Interviewer: The target is a Histidine kinase-, DNA gyrase B-, and HSP90-like ATPase family protein from Mycobacteriales.

Target sequence: MVSTDTEHDGGNQSVDIGALLRRRASDHVSMSLPGTPVPLARGVATELDAAVGNALDNVRLHAGPNARAYVLLEDMGDVVTVSVRDDGVGIAAGRLEEAASQGRLGVSKSIVGRLAALGGTAQLSTNTGEGTEWELTVPRREGPHE

Starting antibody, heavy then light variable domain, each chain numbered sequentially from its own first residue: VH: QVQLVQSGAEVKKPGSSVKVSCKASGGRSSLLSVSWVRQAPGQGLEWMGWIAPRYGLINYAQKFQGRVIITADESSNTAYMELNSLKSEDTAVYYCAKLLQKLIFERGRLVVELDVIWGQGTMVTVSS VL: DIVLTQTPLSLPVSLGDQASISCRSSQSIQLSSGGNFFHWYLQKPGQSPKLLIYKVSNRKSGVPDRFSGSGSGTDFTLKISRVEAEDLGVYFCSQEQSPNIYTFGAGTKLELK

Modelled complex:
Amino acid sequence: MVSTDTEHDGGNQSVDIGALLRRRASDHVSMSLPGTPVPLARGVATELDAAVGNALDNVRLHAGPNARAYVLLEDMGDVVTVSVRDDGVGIAAGRLEEAASQGRLGVSKSIVGRLAALGGTAQLSTNTGEGTEWELTVPRREGPHE
Amino acid sequence: QVQLVQSGAEVKKPGSSVKVSCKASGGRSSLLSVSWVRQAPGQGLEWMGWIAPRYGLINYAQKFQGRVIITADESSNTAYMELNSLKSEDTAVYYCAKLLQKLIFERGRLVVELDVIWGQGTMVTVSS
Amino acid sequence: DIVLTQTPLSLPVSLGDQASISCRSSQSIQLSSGGNFFHWYLQKPGQSPKLLIYKVSNRKSGVPDRFSGSGSGTDFTLKISRVEAEDLGVYFCSQEQSPNIYTFGAGTKLELK
């Protein structure tokens, strides 16, 4: 008899992305995580967590020494969404493209590339005086073990 | 998705003041910044000013300097525009609007997209 | 202040026509980096304006490719290759050379003959 219904079925393991993200909490980084596990395939969870780390690095490097970051994890069913928001000064209207063309958003390209490789999306929203907000979305069913 | 919802239409006498509200909703809690733009009947758009409350940043169009006061309440994600010493030529639809900048990865390139979210408008009629 | 002058103010067309709308700035709005923060909006009757083209030539997502924008410095143009009924309304140009400080053109009403 072959069991196909267990998480030990010899394939990909599920990882609670919330557990990975909780490790990033600090005096300057607040977390809003669901009260229940949010399982993702290990490869997806690892890359999503790495992308969140990159977004938090952007806050530390560019939002100002006193900026705070806020991470929100949401399980939407078909997709899992993580937002990384800061309360820094943000980027003036229309100037984000200029910074990107000058290579000053290298970490941002890494974030976007990681999410694209997962079949997901990464979007950055910002304006002067509004800080920045990364919205990272991955499909839950990404991976060989369905 | 951010949405901007404005207060209802108002009828005012010349010489009085009006205060229009603009509440941001439909997204998570965020820092609010908005512009105010008006449109007299059958006329074009006039930018009135802009506010980013978290940093105390305010810009007014020169035409309205001294008559317009733009404020905000971050706790309610609501901006306000007050126009004083109203005249009949101040009869207009008053809009709040918010610029959004998005960085996305598309076809192997970083793409910066812009959008502008507009409130539904608030008709202010100034008549004797 | 930077003044934007739109021409024409009224543009009667038949469906399927090409349409061309000009917007001229009283001074160059080109940044030292070469960018122009110049936008086009469409306002249909009874609606708020909607962004159509941003930063001269970039169509907002969902805007048909029959719309194109061009220009730099002081002279900017919006073209519609084949006008459809949904394109009728008032078109406004705007500029944002100084961040979050705007001026608008007076508008061009695209209407049926």

Every structure and every binding outcome discussed here is computed, and none has been measured in a laboratory.

The first candidate carries heavy-chain R28→S, in CDR1, plus heavy-chain V112→T, in CDR3. How does it fare?

Designer: The model sees essentially no change, so the starting design remains the running best. Heavy-chain R28 packs against the target's E133 and forms a salt bridge with it; S28 keeps a hydrogen bond to that residue. V112 packs on the target's L96 and E97, while T112 only grazes E97. A polar contact with E133 may partly stand in for the lost charge pairing.

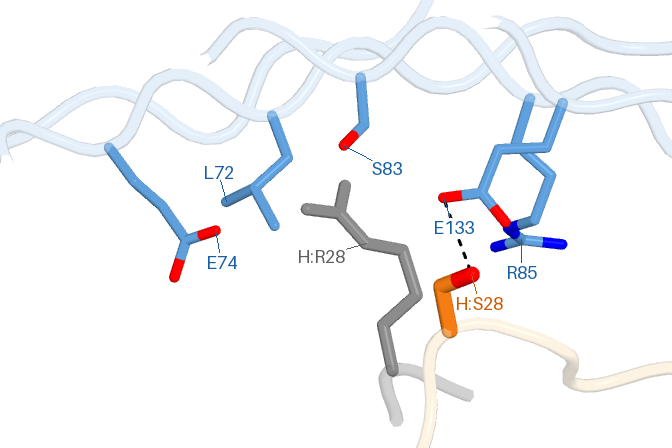
Heavy-chain R28→S near the target's E74 and E133, with the old side chain gray, the new one orange and the target's residues blue. In every panel, a dashed line is a polar contact in that particular model; the discussion ignores those that don't recur across predictions.

Interviewer: Next come heavy-chain L99→R, in CDR3, and light-chain N100→I, also in CDR3. What does the model say?

Designer: This candidate is more likely to bind, by the model, and becomes the running best. L99 packs on the target's A93, and its backbone hydrogen-bonds to N127. R99 keeps that backbone bond and adds a side-chain one to N127, giving up A93. Light-chain N100 only brushes N127 and T128, and I100 has no lasting contact. The extra polar bond plausibly helps, though the two substitutions are not separated.

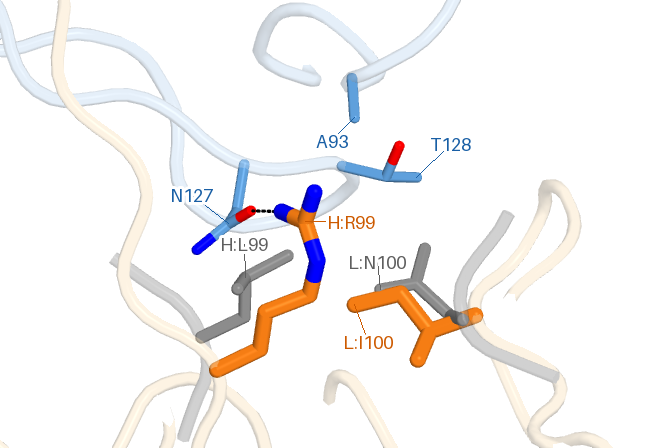
Heavy-chain L99→R and light-chain N100→I near the target's A93, N127 and T128.

Interviewer: Now light-chain S32→H plus light-chain S33→Y, neighbors in CDR1. Does the pair matter?

Designer: Hardly: predicted affinity stays level, and the running best is kept. S32 hydrogen-bonds to the target's E98, whereas H32 merely skims G94. At position 33, both serine and tyrosine pack on E98. Light-chain K55 also gains packing on E97. The larger side chains may simply trade one modest contact for another.

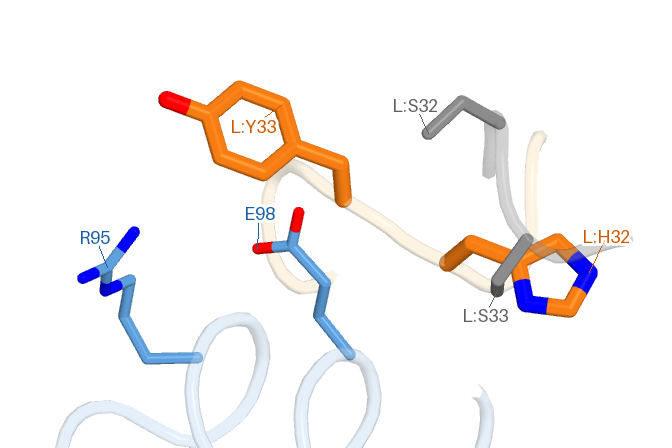
Light-chain S32→H and S33→Y near the target's R95 and E98, with the old binder laid onto the new pose.

Interviewer: The next candidate has one substitution, heavy-chain Y55→H in CDR2. What happens?

Designer: The predicted effect is positive, and H55 is carried forward. Y55 packs on the target's G88, V89 and G129, and its side chain hydrogen-bonds to the backbone of D87, G88 and V89. H55 keeps all that packing but loses the bond to V89. Heavy-chain W50 meanwhile regains packing on T128. The contacts do not clearly explain the gain, but since nothing else changes, it belongs to this substitution.

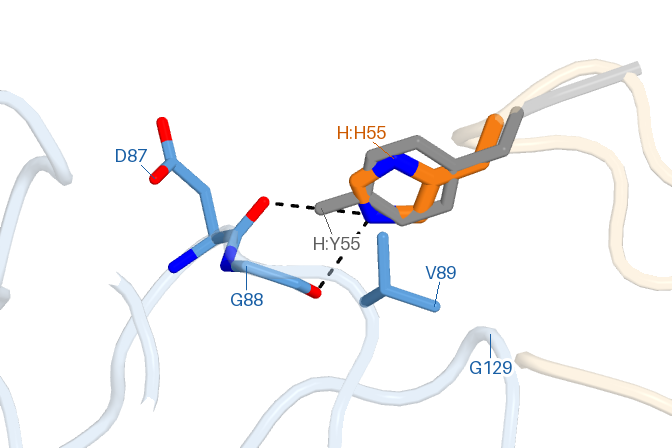
Heavy-chain Y55→H near the target's D87, G88, V89 and G129.

Interviewer: What about heavy-chain R28→Y, in CDR1, together with heavy-chain L57→S, in CDR2?

Designer: It is much less likely to bind, by the model, and the running best stands. Before the change, R28 sits at the fringe of the target's E135, and L57 just reaches T128 and G129. The model cannot place the new candidate reliably, so its contacts can't be read. Such slight earlier contacts don't account for so large a drop, and neither substitution is tested alone.

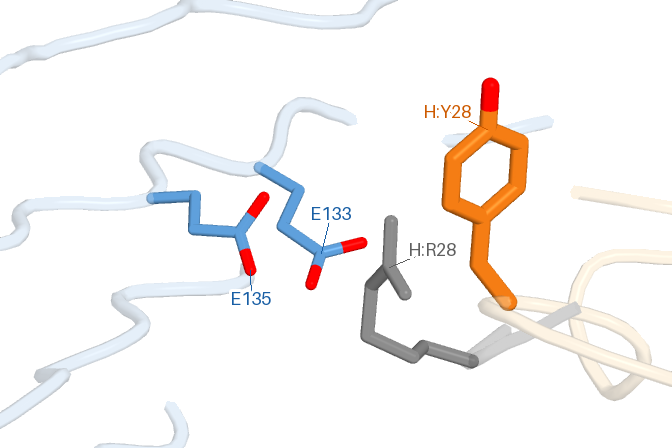
Heavy-chain R28→Y near the target's E133 and E135, with the variant laid onto the earlier design's pose.

Interviewer: Two neighbors in heavy-chain CDR3 change next: Q101→L and K102→W. Which way does that go?

Designer: The pair is expected to enhance affinity and becomes the running best. Q101 packs on the target's A93 and L96, and its side chain hydrogen-bonds to the backbone of I91 and T126. L101 gives up those side-chain bonds, keeps the packing and adds T126; the backbone pairing with T126 survives. K102 packs on Q123, and W102 covers S125 as well. More nonpolar and aromatic surface probably suits this patch, although the two shares are unknown.

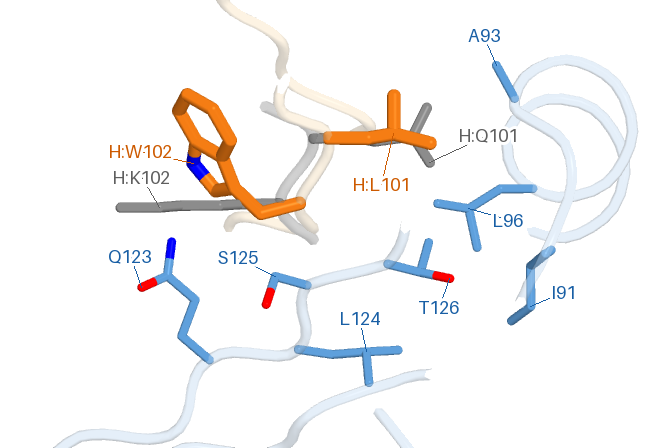
Heavy-chain Q101→L and K102→W near the target's A93, L96, Q123, S125 and T126.

Interviewer: Heavy-chain R54→Y, in CDR2, is tried alone. How does it compare?

Designer: The two are about even in the model, so R54 stays in the running best. In this pose R54 lies close to the target's R85, a like charge. Y54 instead packs on D87 and hydrogen-bonds to it. Elsewhere, heavy-chain R28 loses its salt bridge with E135. Perhaps the gain and the loss roughly cancel.

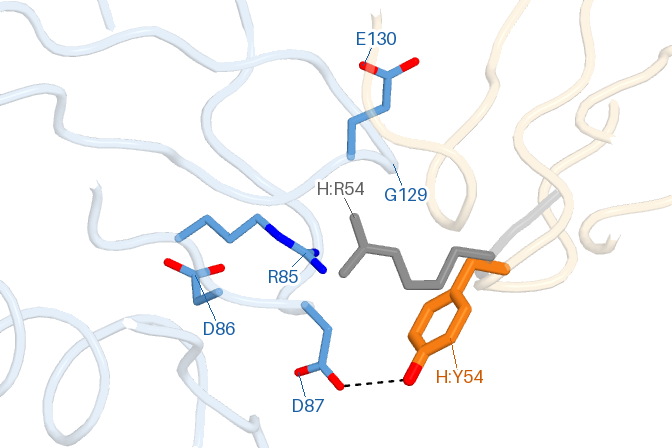
Heavy-chain R54→Y near the target's R85, D87 and E130.

Interviewer: Three substitutions arrive together: heavy-chain R99→W and G108→N, both in CDR3, and light-chain P99→E, in CDR3. What is the verdict?

Designer: By the model, this candidate is more likely to bind, and it is the new running best. R99 hydrogen-bonds to the target's N127 through side chain and backbone; W99 keeps only the backbone bond. G108's backbone bond to K109 gives way to a marginal touch from N108. Light-chain P99 only skims T128, while E99 packs on A92 and T128 and hydrogen-bonds to T128. Heavy-chain R28 also gains a salt bridge with E133 and a hydrogen bond to S83. Those new polar contacts may outweigh the losses, but no single substitution can claim the gain.

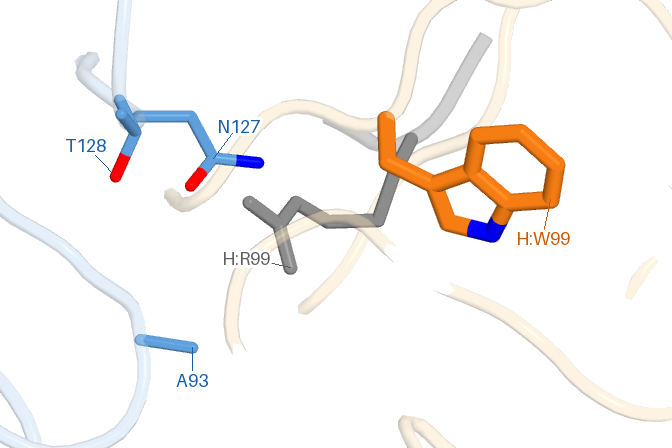
Heavy-chain R99→W near the target's A93, N127 and T128.

Interviewer: Next, heavy-chain L32→F in CDR1, R54→V in CDR2 and L110→I in CDR3. What does the model make of them?

Designer: The trio is expected to reduce affinity, so the running best is unchanged. L32 packs on the target's E130, but F32 only grazes E130 and G129. R54 packs on D87, which V54 scarcely reaches. L110 packs on L105, S108 and K109; I110 covers A100 and L105. Heavy-chain R28 also loses its salt bridge with E133. Weaker contact with acidic residues may contribute, without showing which substitution costs most.

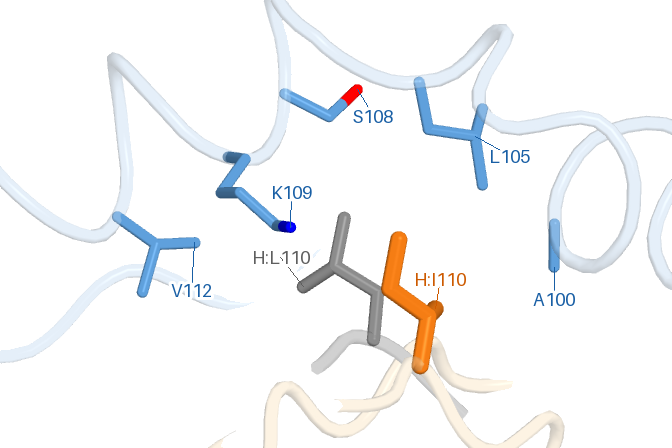
Heavy-chain L110→I near the target's A100, L105, S108 and K109.

Interviewer: And heavy-chain R54→K in CDR2, with L101→K and F105→L in CDR3?

Designer: The predicted effect is negative, and the running best holds. K54 still packs on the target's D87 but comes near the like-charged R85. L101 packs on A93, L96, T126 and N127; K101 keeps only A93, plus the backbone pairing with T126. Both F105 and L105 pack on K109 and V112. A charged lysine is probably a poor match for the nonpolar A93 and L96, though the substitutions are tested only together.

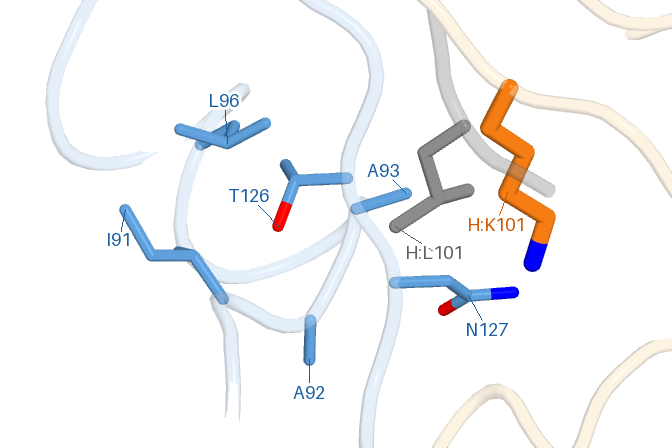
Heavy-chain L101→K near the target's A93, L96, T126 and N127.

Interviewer: Position 28 returns, with heavy-chain R28→L in CDR1 and R109→L in CDR3. What is the result?

Designer: Binding is predicted to be far weaker, and the candidate is set aside. R28 now packs on the target's L72, forms salt bridges with E74 and E133, and hydrogen-bonds to S83. L28 packs on L72, S83 and R85 but has no polar bond. Position 109 has no steady target contact either way. Losing the positive charge beside two acidic residues is a likely factor, though R109→L is not ruled out.

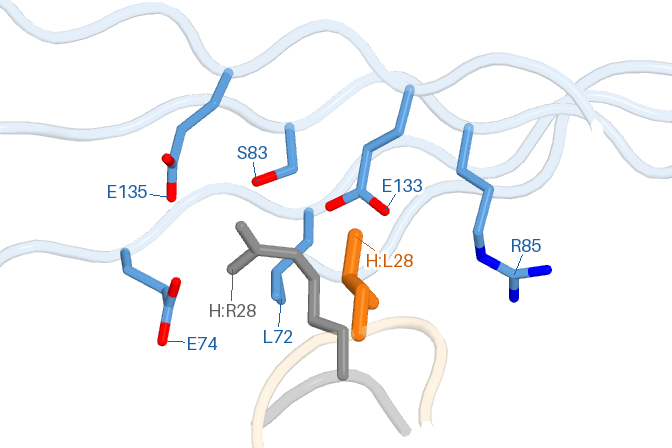
Heavy-chain R28→L near the target's L72, E74, S83, R85 and E133.

Interviewer: What follows from heavy-chain W50→T, in CDR2, plus heavy-chain L100→S, in CDR3?

Designer: A large drop: this candidate is much less likely to bind, by the model, and the running best remains. W50 packs on the target's T128, and T50 touches nothing steadily. L100 packs on E130, while S100 barely meets T126. Heavy-chain K98 also loses packing on E130, and light-chain E99 loses A92. The smaller side chains probably leave too little contact, but their separate costs are unknown.

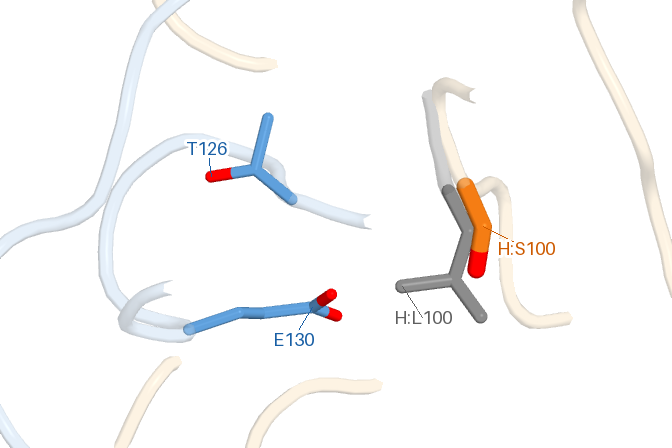
Heavy-chain L100→S near the target's T126 and E130.

Interviewer: Now heavy-chain L32→I in CDR1, heavy-chain L100→D in CDR3 and light-chain S33→T in CDR1. How do they do?

Designer: Together they are expected to reduce affinity sharply, and none is carried forward. Both heavy-chain leucines pack on the target's E130, and light-chain S33 lightly touches E98. The new complex has no trustworthy placement, so no replacement contacts can be described. Putting the negative charge of D100 near E130 plausibly hurts, but the other two substitutions may also matter.

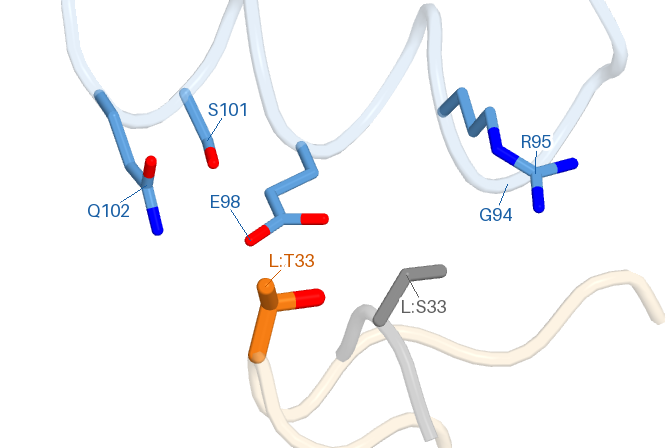
Light-chain S33→T near the target's G94, R95 and E98, with the variant laid onto the earlier design's pose.

Interviewer: Heavy-chain R54→N, in CDR2, is joined by heavy-chain L103→W, in CDR3. Where does that lead?

Designer: To a strongly negative predicted effect, so the running best survives. R54 packs on the target's D87, and N54 has no steady contact. L103 packs on L105 and L124; W103 reaches A93, L96, E97 and L124 and retains the backbone pairing with L124. Yet heavy-chain S33 loses G129, K98 loses packing on E130, and W99 loses its backbone bond to N127. The bulky tryptophan may disturb its surroundings, though R54→N confounds that reading.

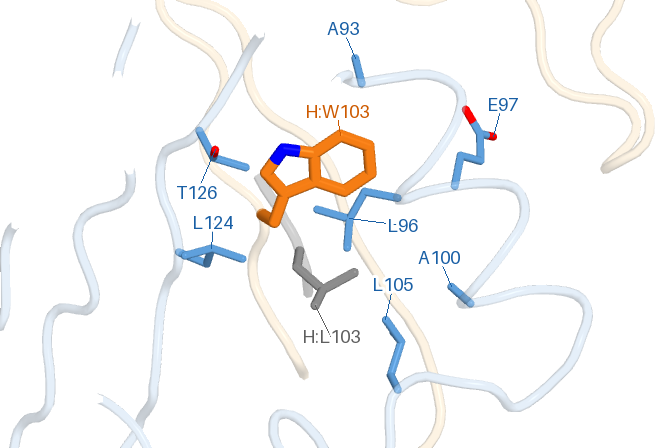
Heavy-chain L103→W near the target's A93, L96, E97, L105 and L124.

Interviewer: Next are heavy-chain S33→T in CDR1, with K98→S and L100→S in CDR3. What does the prediction show?

Designer: Much poorer binding, by the model, with no change to the running best. S33 packs on the target's G129 and hydrogen-bonds to E130 through side chain and backbone. K98 packs on E130 and forms a salt bridge with it, and L100 packs there too. The new pose is too uncertain to interpret. Removing K98's positive charge opposite E130 is a reasonable suspect, but the blame is shared among three substitutions.

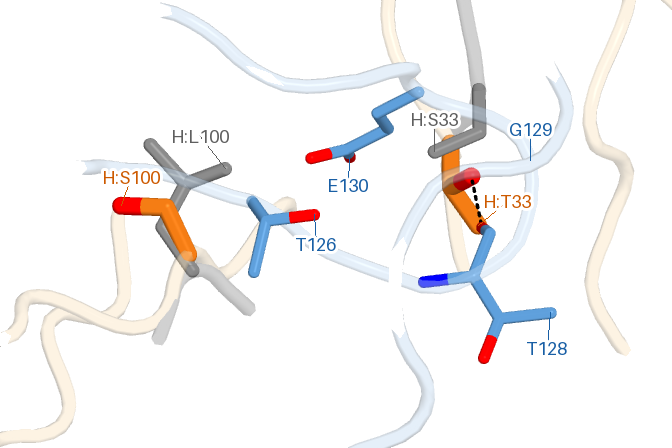
Heavy-chain S33→T and L100→S near the target's T126, T128, G129 and E130.

Interviewer: And heavy-chain R54→L, in CDR2, with light-chain L31→F, in CDR1?

Designer: The pair is far less likely to bind, by the model, and is not adopted. L54 packs on the target's D87 and also on E130, whereas R54 packs on D87 alone. Light-chain L31 just touches G94, and F31 has no steady contact. Heavy-chain R28 loses its bond to S83, and K98 loses packing on E130. These modest shifts do not fully explain so large a drop.

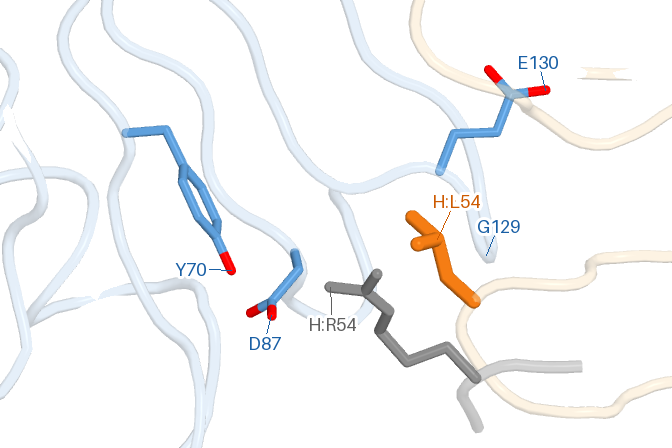
Heavy-chain R54→L near the target's D87, G129 and E130.

Interviewer: Which design stands as the overall best?

Designer: The one that brings in heavy-chain W99 and N108 with light-chain E99. It also carries heavy-chain H55, L101 and W102 and light-chain I100, and is predicted to bind far better than the start.

Final design, heavy then light variable domain: VH: QVQLVQSGAEVKKPGSSVKVSCKASGGRSSLLSVSWVRQAPGQGLEWMGWIAPRHGLINYAQKFQGRVIITADESSNTAYMELNSLKSEDTAVYYCAKWLLWLIFERNRLVVELDVIWGQGTMVTVSS VL: DIVLTQTPLSLPVSLGDQASISCRSSQSIQLSSGGNFFHWYLQKPGQSPKLLIYKVSNRKSGVPDRFSGSGSGTDFTLKISRVEAEDLGVYFCSQEQSEIIYTFGAGTKLELK

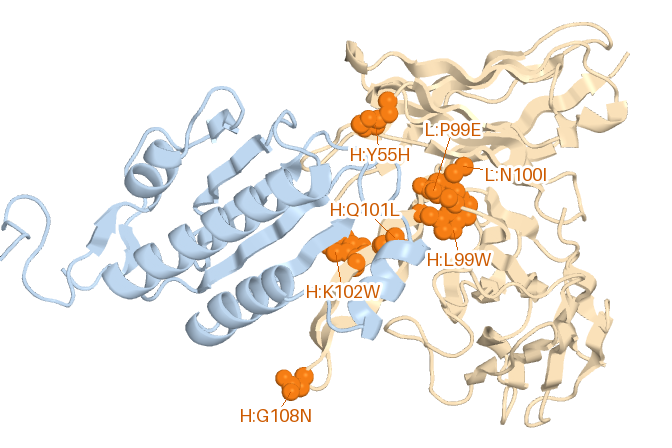
The whole final complex, with the target pale blue, the binder pale orange and the side chains that differ from the start shown as orange spheres.

Interviewer: So what does this target want from a binder?

Designer: The predictions favor positive charge facing its acidic residues. Heavy-chain R28 meets E74 and E133, and K98 meets E130. Serine at 28 is tolerated in the starting design, but tyrosine and leucine accompany large losses, each alongside another substitution.

Heavy-chain CDR3 supplies the nonpolar core. L101 suits A93 and L96, W102 covers Q123 and S125, and L103 packs on L105 and L124. Lysine at 101 and tryptophan at 103 both appear in weaker candidates. L100, packed on E130, is best left alone: serine and aspartate there always come with large drops, though never in isolation.

In heavy-chain CDR2, H55 has the clearest support, having been tested alone. W50 is worth keeping for T128. At 54, tyrosine matches arginine, while valine, lysine, asparagine and leucine occur only in weaker, mixed candidates. On the light chain, a polar E99 that can bond to T128 looks useful, with its own share unproven.

The things to avoid, then, are stripping positive charge from the acidic patches, putting charge against A93 and L96, and trimming the side chains that pack on E130 and T128.